# Side-chain swaps in a minibinder against a WhiA LAGLIDADG-like domain-containing protein

The target was a bacterial WhiA LAGLIDADG-like domain-containing protein.

Target sequence: MGKRGQTPQGKVDIRWSANFAYAIGLLVTDGNLSSDGRHIIFVSKDMEQINNFLKCLKIDVKIGKTISGYDGNFSHRVQLGDVIFYKFLESIGIKAKKSRTIGNILVDKKYFFDYLRGCFDGDGCFYSYWDPRWRSSHMFYLEFTSASFDHIIWLQDEIKKYAKVNGHISGRKKKDFFQLKYAKKEAMEIIKKMYYNKKVVCLSRKKIKIEKALKIEEKQQKQY

Starting minibinder sequence: MKSVYEQLIDLVLRPDFRPRRDLRRFFRRHYSQFSGLERRIFDIAFRMDDEDIRGFIRNFFEGR

The predicted pose of the binder on its target:
Amino acid sequence: MGKRGQTPQGKVDIRWSANFAYAIGLLVTDGNLSSDGRHIIFVSKDMEQINNFLKCLKIDVKIGKTISGYDGNFSHRVQLGDVIFYKFLESIGIKAKKSRTIGNILVDKKYFFDYLRGCFDGDGCFYSYWDPRWRSSHMFYLEFTSASFDHIIWLQDEIKKYAKVNGHISGRKKKDFFQLKYAKKEAMEIIKKMYYNKKVVCLSRKKIKIEKALKIEEKQQKQY
Amino acid sequence: MKSVYEQLIDLVLRPDFRPRRDLRRFFRRHYSQFSGLERRIFDIAFRMDDEDIRGFIRNFFEGR
């Protein structure tokens, strides 16, 4: 009798949903596929983001810590061994080694804005301020970030297709850093689609900043 | 030769950019090269969350 080999075991329920697409967005921005063809690693300074990731993939794995950078700040780290999910991620365009080469992600278009919300919570930012150059003009911007030019162009094209807004890309190819920026009016269109109901999974601190800025904008429009 | 604005944008586009420390060091080094209005922009940036600083600085200085 020969030895029994270990059969690959799937932990992740690989089925498109709003929460699954959101987790894919988090993986694209803050995930890492190990070169062993088995391990997926997710790192965040926000415990809420770790909990959202685990909840959206319906998995229960140990939460570790890692020390980031030279300032000694801790980040939370999870590691998942799942060969079937690893191969699935490759099949939709997420690969080990080269985040600079990631392109289109084969996301179910029904859940594109859930995927986008994951990308936003991972590496995006939203900020607002009163612009001293333009005499009390309230400004705000919604931004997405990628090391890959192909991926950021794809995001711009998909957002234009579904939300009818253009955005602006900036960055430098040699530095592997690109940002897609949407100003006030265009940002509000995207925000409506990312936060289409109160119960979507998201990073609360980013949502709260958006809500505060929209409240200011609402007041200004009533005075107008 | 790179202008102070081009140097600033190069800084904030680095993958290893540390918004508070790197920006304060850069501002201190180049203080005399910035106008009064531009110095107020830096003051606003220093009061922002670290994650917002890159986008805010680019918004005012990119393309100058």
């Amino acid at each position: 009798m020969g030895k029994r080999g270990q059969t690959p075991q799937g932990k992740v329920d690989i089925r498109w949903s709003a929460n699954f697409a959101y987790a894919i967005g988090l993986l694209v921005t803050d995930g890492n596929l190990s070169s062993d063809g088995r391990h997926i690693i997710f790192v965040s300074k926000d415990m809420e983001q770790i909990n959202n990731f685990l909840k959206c993939l319906k998995i229960d794995v140990k939460i570790g810590k890692t020390i980031s950078g030279y300032d000694g700040n801790f980040s939370h780290r999870v590691q998942l061994g799942d060969v079937i999910f690893y191969k699935f991620l490759e099949s939709i365009g997420i690969k080990a080694k080269k985040s600079r080469t990631i392109g289109n992600i084969l996301v179910d278009k029904k859940y594109f804005f859930d995927y986008l919300r994951g990308c936003f919570d991972g590496d995006g930012c939203f900020y607002s301020y009163w612009d001293p150059r333009w005499r009390s003009s309230h400004m705000f911007y919604l931004e997405f970030t990628s090391a890959s030019f192909d991926h950021i162009i794809w995001l711009q094209d998909e957002i234009k297709k579904y939300a009818k807004v253009n955005g602006h890309i900036s960055g430098r190819k040699k530095k592997d850093f690109f940002q897609l920026k949407y100003a006030k009016k265009e940002a509000m269109e995207i925000i409506k689609k990312m936060y289409y109901n109160k119960k979507v999974v998201c990073l609360s601190r980013k949502k709260i900043k958006i809500e505060k800025a929209l409240k200011i904008e609402e007041k200004q429009q009533k005075q107008y | 030769m790179k202008s102070v604005y081009e140097q600033l944008i190069d800084l904030v586009l680095r993958p290893d950019f540390r918004p508070r420390r790197d920006l304060r060091r850069f501002f201190r080094r180049h203080y005399s090269q910035f106008s009064g209005l531009e110095r107020r922009i830096f003051d606003i940036a220093f009061r922002m969350d670290d994650e917002d600083i890159r986008g805010f600085i680019r918004n005012f200085f990119e393309g100058r």

All structures and binding effects described here came from computation rather than experiment.

## Round 1: P15Y

The first swap put a tyrosine in place of P15, a binder loop residue with no lasting contact to the target. Once P15Y was made, the predicted interaction was about as strong as in the starting design, which remained the running best. Y15 only grazed target Y70, and binder I41 lost its contact with target P132. The new ring probably buried too little surface to matter.

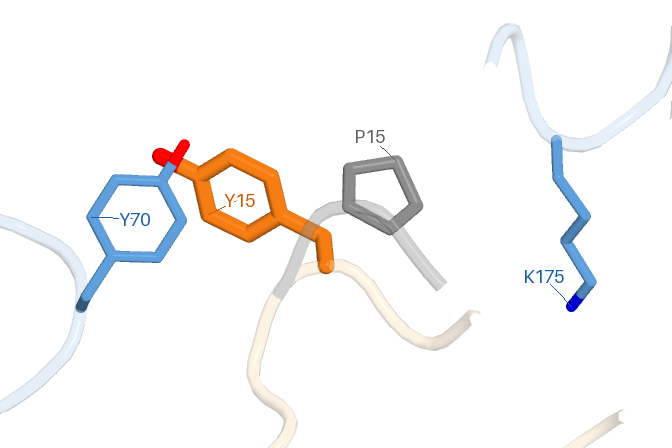
Binder swap P15Y with target Y70 and K175, showing the old side chain in gray, the new one in orange and the target residues in blue. Each close-up shows one of several predicted models, with close polar atoms joined by dashes; the text counts only contacts that most of the models share.

## Round 2: R54V

R54, in binder helix 4, lay against target F177 and was shortened to valine. The binder with R54V was expected to bind about as avidly as the running best, and the swap was not kept. Valine made no consistent contact with the target, which suggested that the arginine had gained little from touching F177.

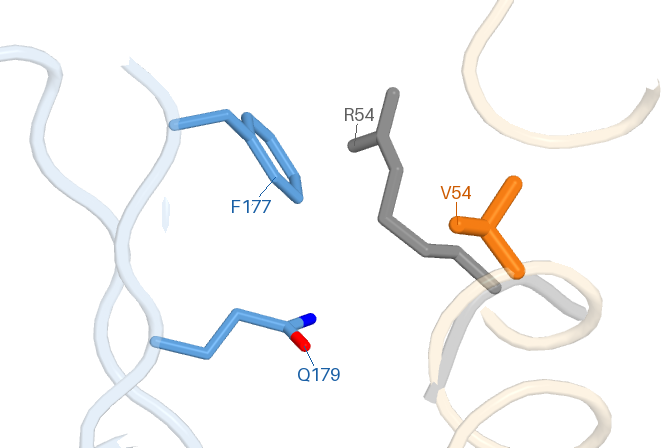
Binder swap R54V, shown with target F177 and Q179.

## Round 3: K2Q and R21W

Neither K2, in the binder's N-terminal loop, nor R21, in helix 2, had a regular partner on the target. With K2Q and R21W made together, predicted binding was comparable, and the running best stood. The new residues did not engage the target either. Even a tryptophan presumably offers nothing without a surface to lie against.

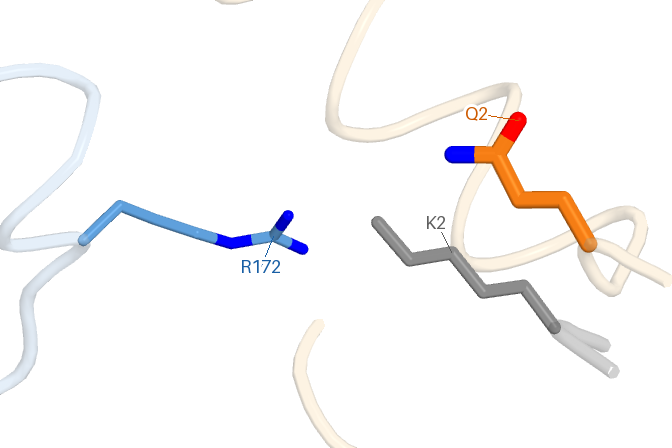
Binder swap K2Q, shown with target R172.

## Round 4: R18Y and R54Y

Tyrosines replaced binder loop residue R18, which rested on target Y70, and R54 of helix 4, which rested on target F177. Introducing R18Y and R54Y left predicted binding essentially intact, and neither was carried forward.

Y18 let go of the target, while Y54 stayed on F177. Elsewhere, binder I9, R40 and I44 picked up contacts with target R172, P132 and Y129, respectively. The gains and the loss may have cancelled, or all may have been minor.

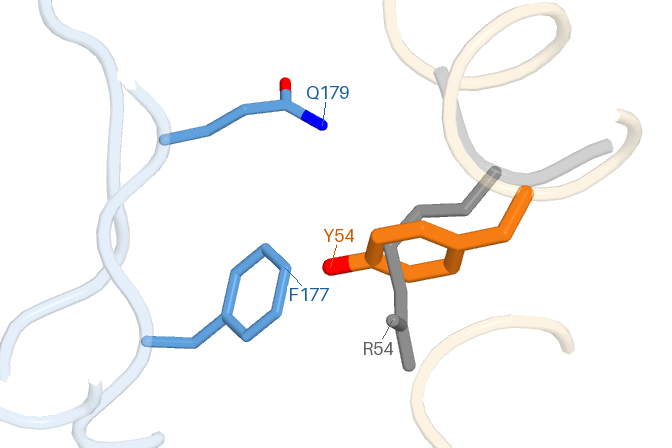
Binder swap R54Y, shown with target F177 and Q179.

## Round 5: L13F and E51R

In binder helix 1, L13 sat against target R172 and F177, and in helix 4, E51 formed salt bridges with target R205 and K209. Once L13F and E51R were made, the modelled interaction was weakened, and the pair was dropped.

The variant could not be placed reliably on the target, so there were no new contacts to inspect. An arginine facing R205 and K209 would be expected to turn attraction into repulsion. The bulkier F13 might also have fitted poorly, and this round could not separate the effects.

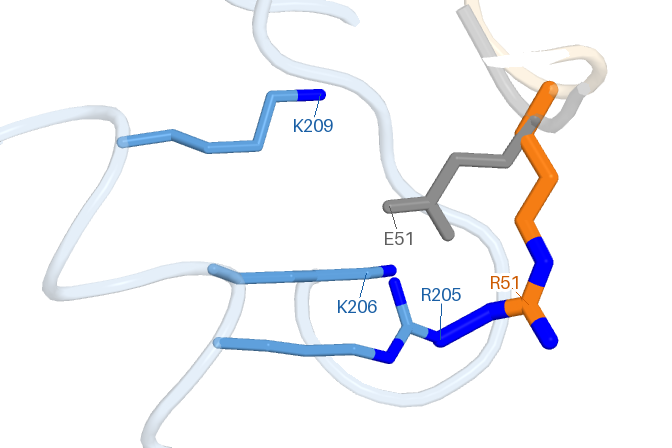
Binder swap E51R, shown with target R205, K206 and K209.

## Round 6: D49M and F56W

Binder D49, in the loop before helix 4, paired with target K209, while F56, within that helix, lay on target Y127 and Y129. The binder with D49M and F56W was expected to bind less avidly than the running best and was set aside.

Its bound arrangement was uncertain. Methionine could not supply the charge for a salt bridge, and tryptophan may have been too large for the space beside the tyrosines. Either swap, or both, could have been responsible.

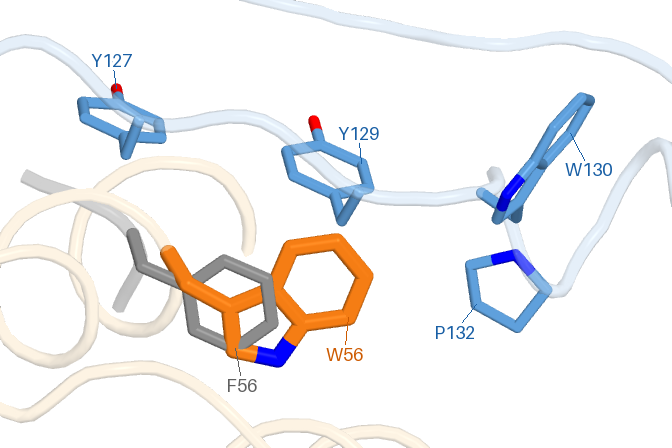
Binder swap F56W, shown with target Y127, Y129, W130 and P132.

## Round 7: E51Q

Binder E51, the helix 4 partner of target R205 and K209, was now changed alone, to glutamine. With E51Q in place, binding was predicted to be poorer, so the glutamate stayed.

No dependable model of the complex emerged, but the comparison was informative. Glutamine keeps nearly the same size and shape and can still form hydrogen bonds, so the likely loss was the negative charge facing this basic patch.

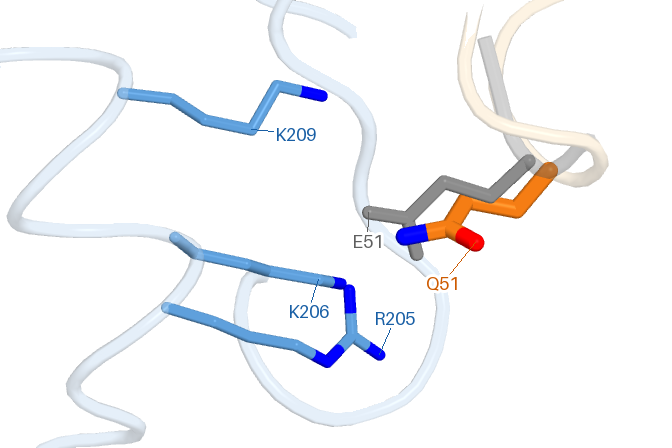
Binder swap E51Q, shown with target R205, K206 and K209.

## Round 8: R54K

This swap exchanged binder R54, lying on target F177, for lysine. Introducing R54K left computed binding much as it was, and the running best did not change. K54 still lay on F177, and binder R40 gained a contact with target P132. With valine, lysine and, in a paired swap, tyrosine all tolerated, position 54 appeared to contribute little.

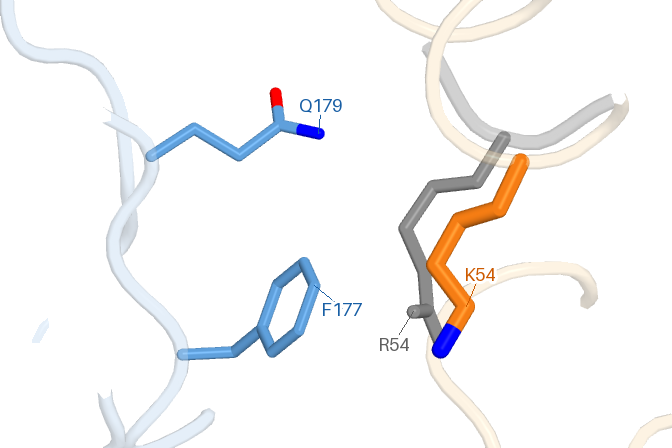
Binder swap R54K, shown with target F177 and Q179.

## Round 9: D52V

D52, in binder helix 4, both touched target Y127 and formed a salt bridge with target K209. Once D52V was made, the predicted interaction was undermined, and the swap was discarded.

The variant had no well-defined position on the target. Losing an acid beside K209 was a plausible cause, in line with E51Q, although a β-branched valine may also have sat awkwardly in the helix or against Y127.

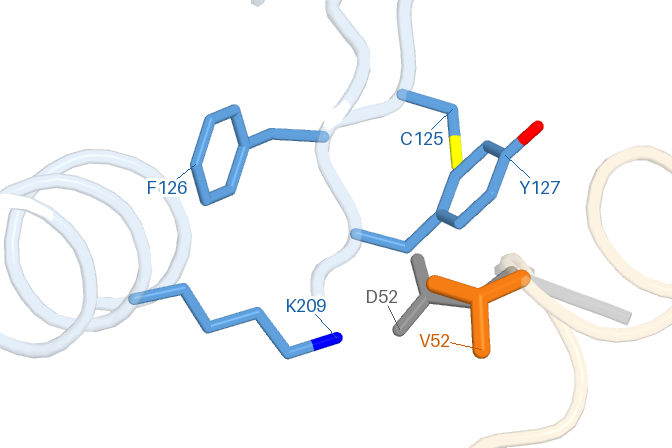
Binder swap D52V, shown with target C125, F126, Y127 and K209.

## Round 10: G55S

G55, in binder helix 4, met the target through a hydrogen bond from its own backbone to target Y127. With G55S made, binding was predicted to be better, and this design became the running best.

S55 retained the backbone bond, nestled against Y127 and added hydrogen bonds to target E143 and Q179. Binder M48 also gained a contact with target Y129. Glycine had apparently left room for a small hydroxyl-bearing side chain to reach polar groups on the target's strands. Replacing it may have steadied the helix as well.

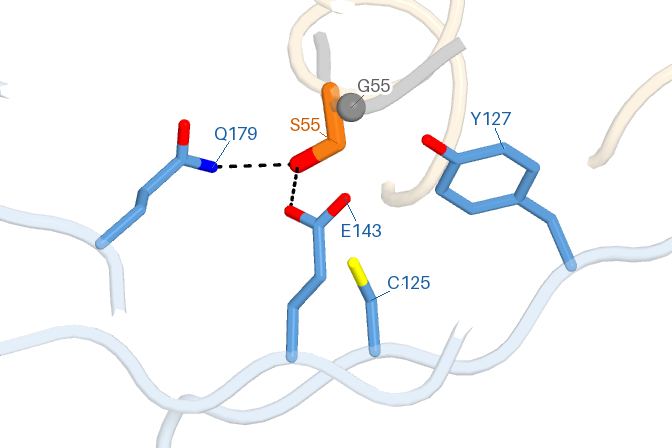
Binder swap G55S, shown with target C125, Y127, E143 and Q179.

## Round 11: I44K and F56D

In the design carrying S55, binder I44 in helix 3 rested on target Y129 and P132, and F56 in helix 4 on target Y127 and Y129. Introducing I44K and F56D lowered predicted binding sharply, and neither was kept.

The complex could not be modelled with any certainty. Both swaps put a charge where a nonpolar side chain had covered the target's rings, probably sacrificing packing while adding the cost of stripping water from charged groups. How the damage divided between them was unknown.

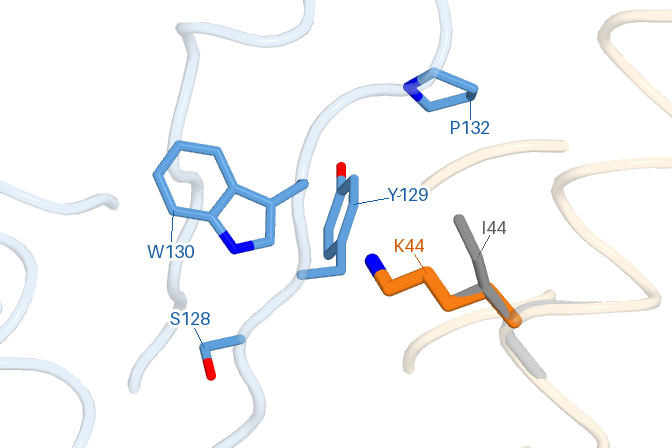
Binder swap I44K, superimposed on the earlier design's pose, with target S128, Y129, W130 and P132.

## Round 12: R58Y and F60H

Both swaps fell in binder helix 4. In the running best, R58 lay on target F177 and hydrogen-bonded to target Q179, whereas F60 had no persistent contact. Once R58Y and F60H were made, the modelled interaction was greatly strengthened, and both joined G55S in the running best.

Y58 lay against F177 and Q179 and formed a hydrogen bond to the backbone of target G171. H60 both touched and hydrogen-bonded to target Y129. Elsewhere, binder E6 gained a salt bridge with target R172, and binder N59 gained hydrogen bonds to target Y127 and E143 while losing that to K181. Packing of binder I41 on target P132, and of binder S55 on target Y127, was lost.

Each new residue offered a ring with a polar group, which plausibly suited this mixed aromatic and polar surface. Because they arrived together, neither could be given the credit alone.

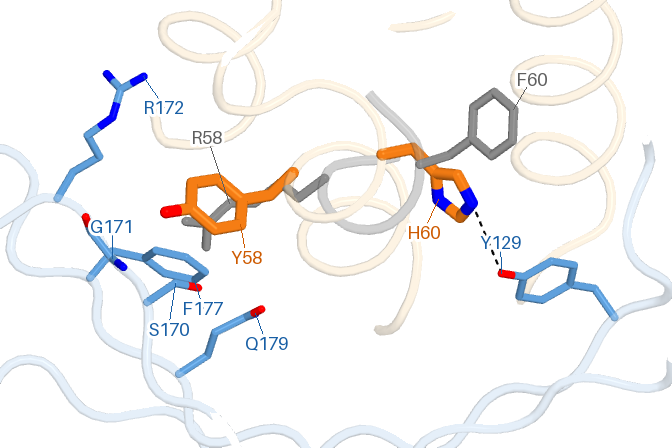
Binder swaps R58Y and F60H, shown with target Y129, S170, G171, R172, F177 and Q179.

## Round 13: N59H

Binder N59, in helix 4, now hydrogen-bonded to target Y127, E143 and Q179 and leaned on target K181. The binder with N59H was expected to bind about as avidly as the running best, so asparagine was retained.

H59 instead packed against and hydrogen-bonded to target Y141 and K181. Binder D52 and S55 came against target C125, and S55 regained its packing on Y127. One polar network seemed to have been traded for another of similar worth.

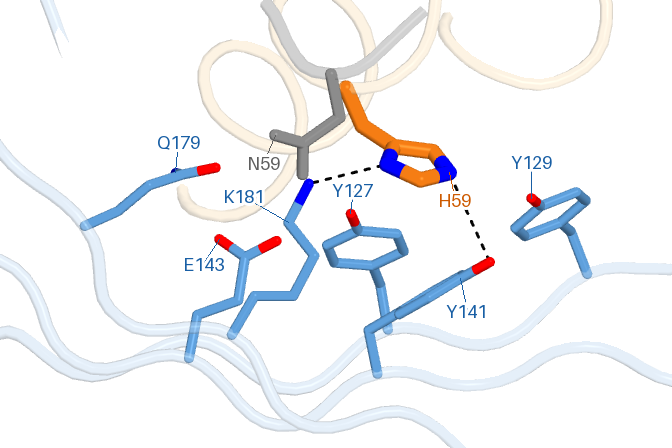
Binder swap N59H, shown with target Y127, Y129, Y141, E143, Q179 and K181.

## Round 14: R14D

This swap reversed the charge of R14, a binder loop residue without a stable target contact. With R14D made, predicted binding was comparable, and the swap was not adopted. D14 found no partner either, though binder Y58 added a contact with target S170. Extra negative charge seemed to be of little use without a basic partner within reach.

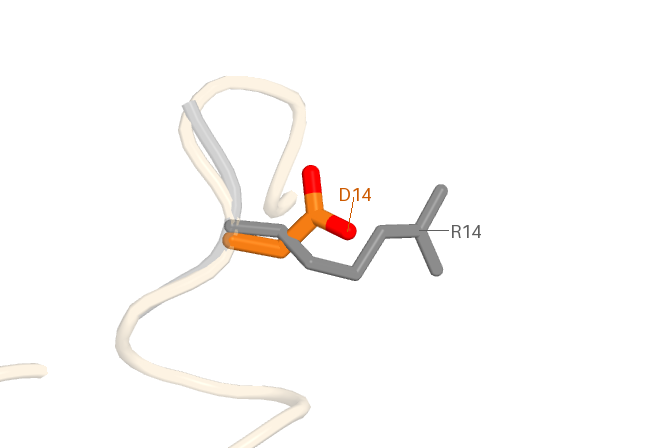
Binder swap R14D, with no target residue near enough to draw.

## Round 15: D50E

D50, in binder helix 4, lay between the salt-bridging D49 and E51 but did not itself engage the target. Introducing D50E left predicted binding intact, and the running best was unchanged. The longer glutamate still made no regular contact, so the swap probably just exchanged one solvent-facing acid for another.

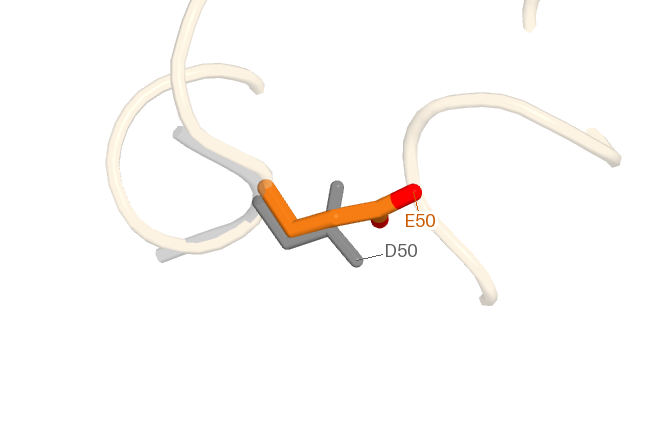
Binder swap D50E, with no target residue within drawing range.

## Round 16: R18I and R40A

In the running best, binder loop residue R18 touched target D71, and R40 in helix 3 touched target P132. Once R18I and R40A were made, the computed interaction was preserved at about the same level, and the pair was not taken forward. I18 still contacted D71, while A40 only brushed P132. Both arginines appeared to be dispensable.

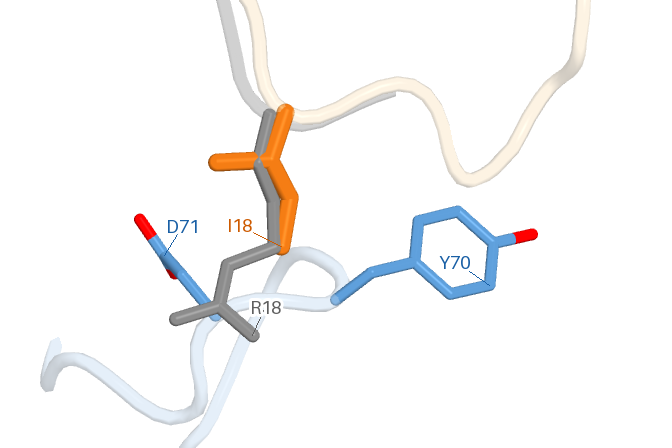
Binder swap R18I, shown with target Y70 and D71.

## Round 17: Y58F

Y58F removed the hydroxyl from binder Y58, the helix 4 residue that hydrogen-bonded to the backbone of target G171 and lay on target F177 and Q179. The binder with Y58F was expected to bind about as avidly as the running best, and tyrosine stayed.

F58 lacked the hydrogen bond but packed against target S170, G171, R172, F177 and Q179. The hydroxyl therefore seemed unnecessary, either because its bond was worth little or because broader ring contact made up for it.

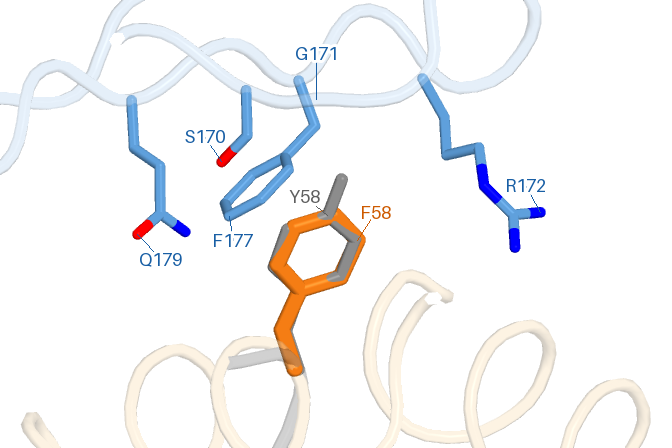
Binder swap Y58F, shown with target S170, G171, R172, F177 and Q179.

## The final design: G55S, R58Y and F60H

The best design overall came from round 12. It carried G55S, R58Y and F60H, all in helix 4, and was predicted to bind far better than the starting design, with a confidently modelled interface.

Final sequence: MKSVYEQLIDLVLRPDFRPRRDLRRFFRRHYSQFSGLERRIFDIAFRMDDEDIRSFIYNHFEGR

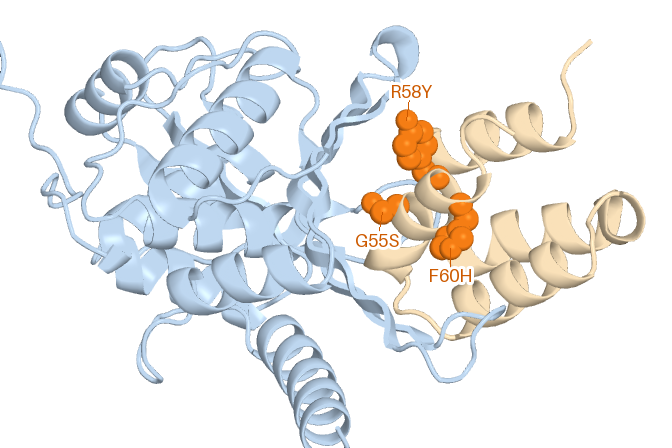
The whole final complex, with the target in pale blue, the binder in pale orange and the side chains changed by G55S, R58Y and F60H as orange spheres.

## What the predictions favored for this target

Binder helix 4 carried most of the modelled interface. At its start, the predictions favored acids: binder D49, E51 and D52 all paired with target K209, and E51 also with target R205. Single swaps supported keeping E51 and D52, whereas D49 was changed only in a pair.

Along the target's strands, they favored a small polar serine over glycine at binder position 55, and an aromatic ring at 58, tyrosine or phenylalanine, together with histidine at 60. Position 59 accepted either asparagine or histidine as a hydrogen-bonding partner. Nonpolar binder I44 and F56 covered the patch formed by target Y127, Y129 and P132 and appeared worth preserving, as did L13 beside target F177, although the evidence for each came from paired swaps.

The changes to avoid were neutralizing or reversing the acids facing the basic patch and putting charges into the nonpolar patch. Larger residues at binder positions 13 and 56 remained suspect. The swaps tried at binder positions 2, 14, 15, 18, 21, 40, 50 and 54 made little predicted difference.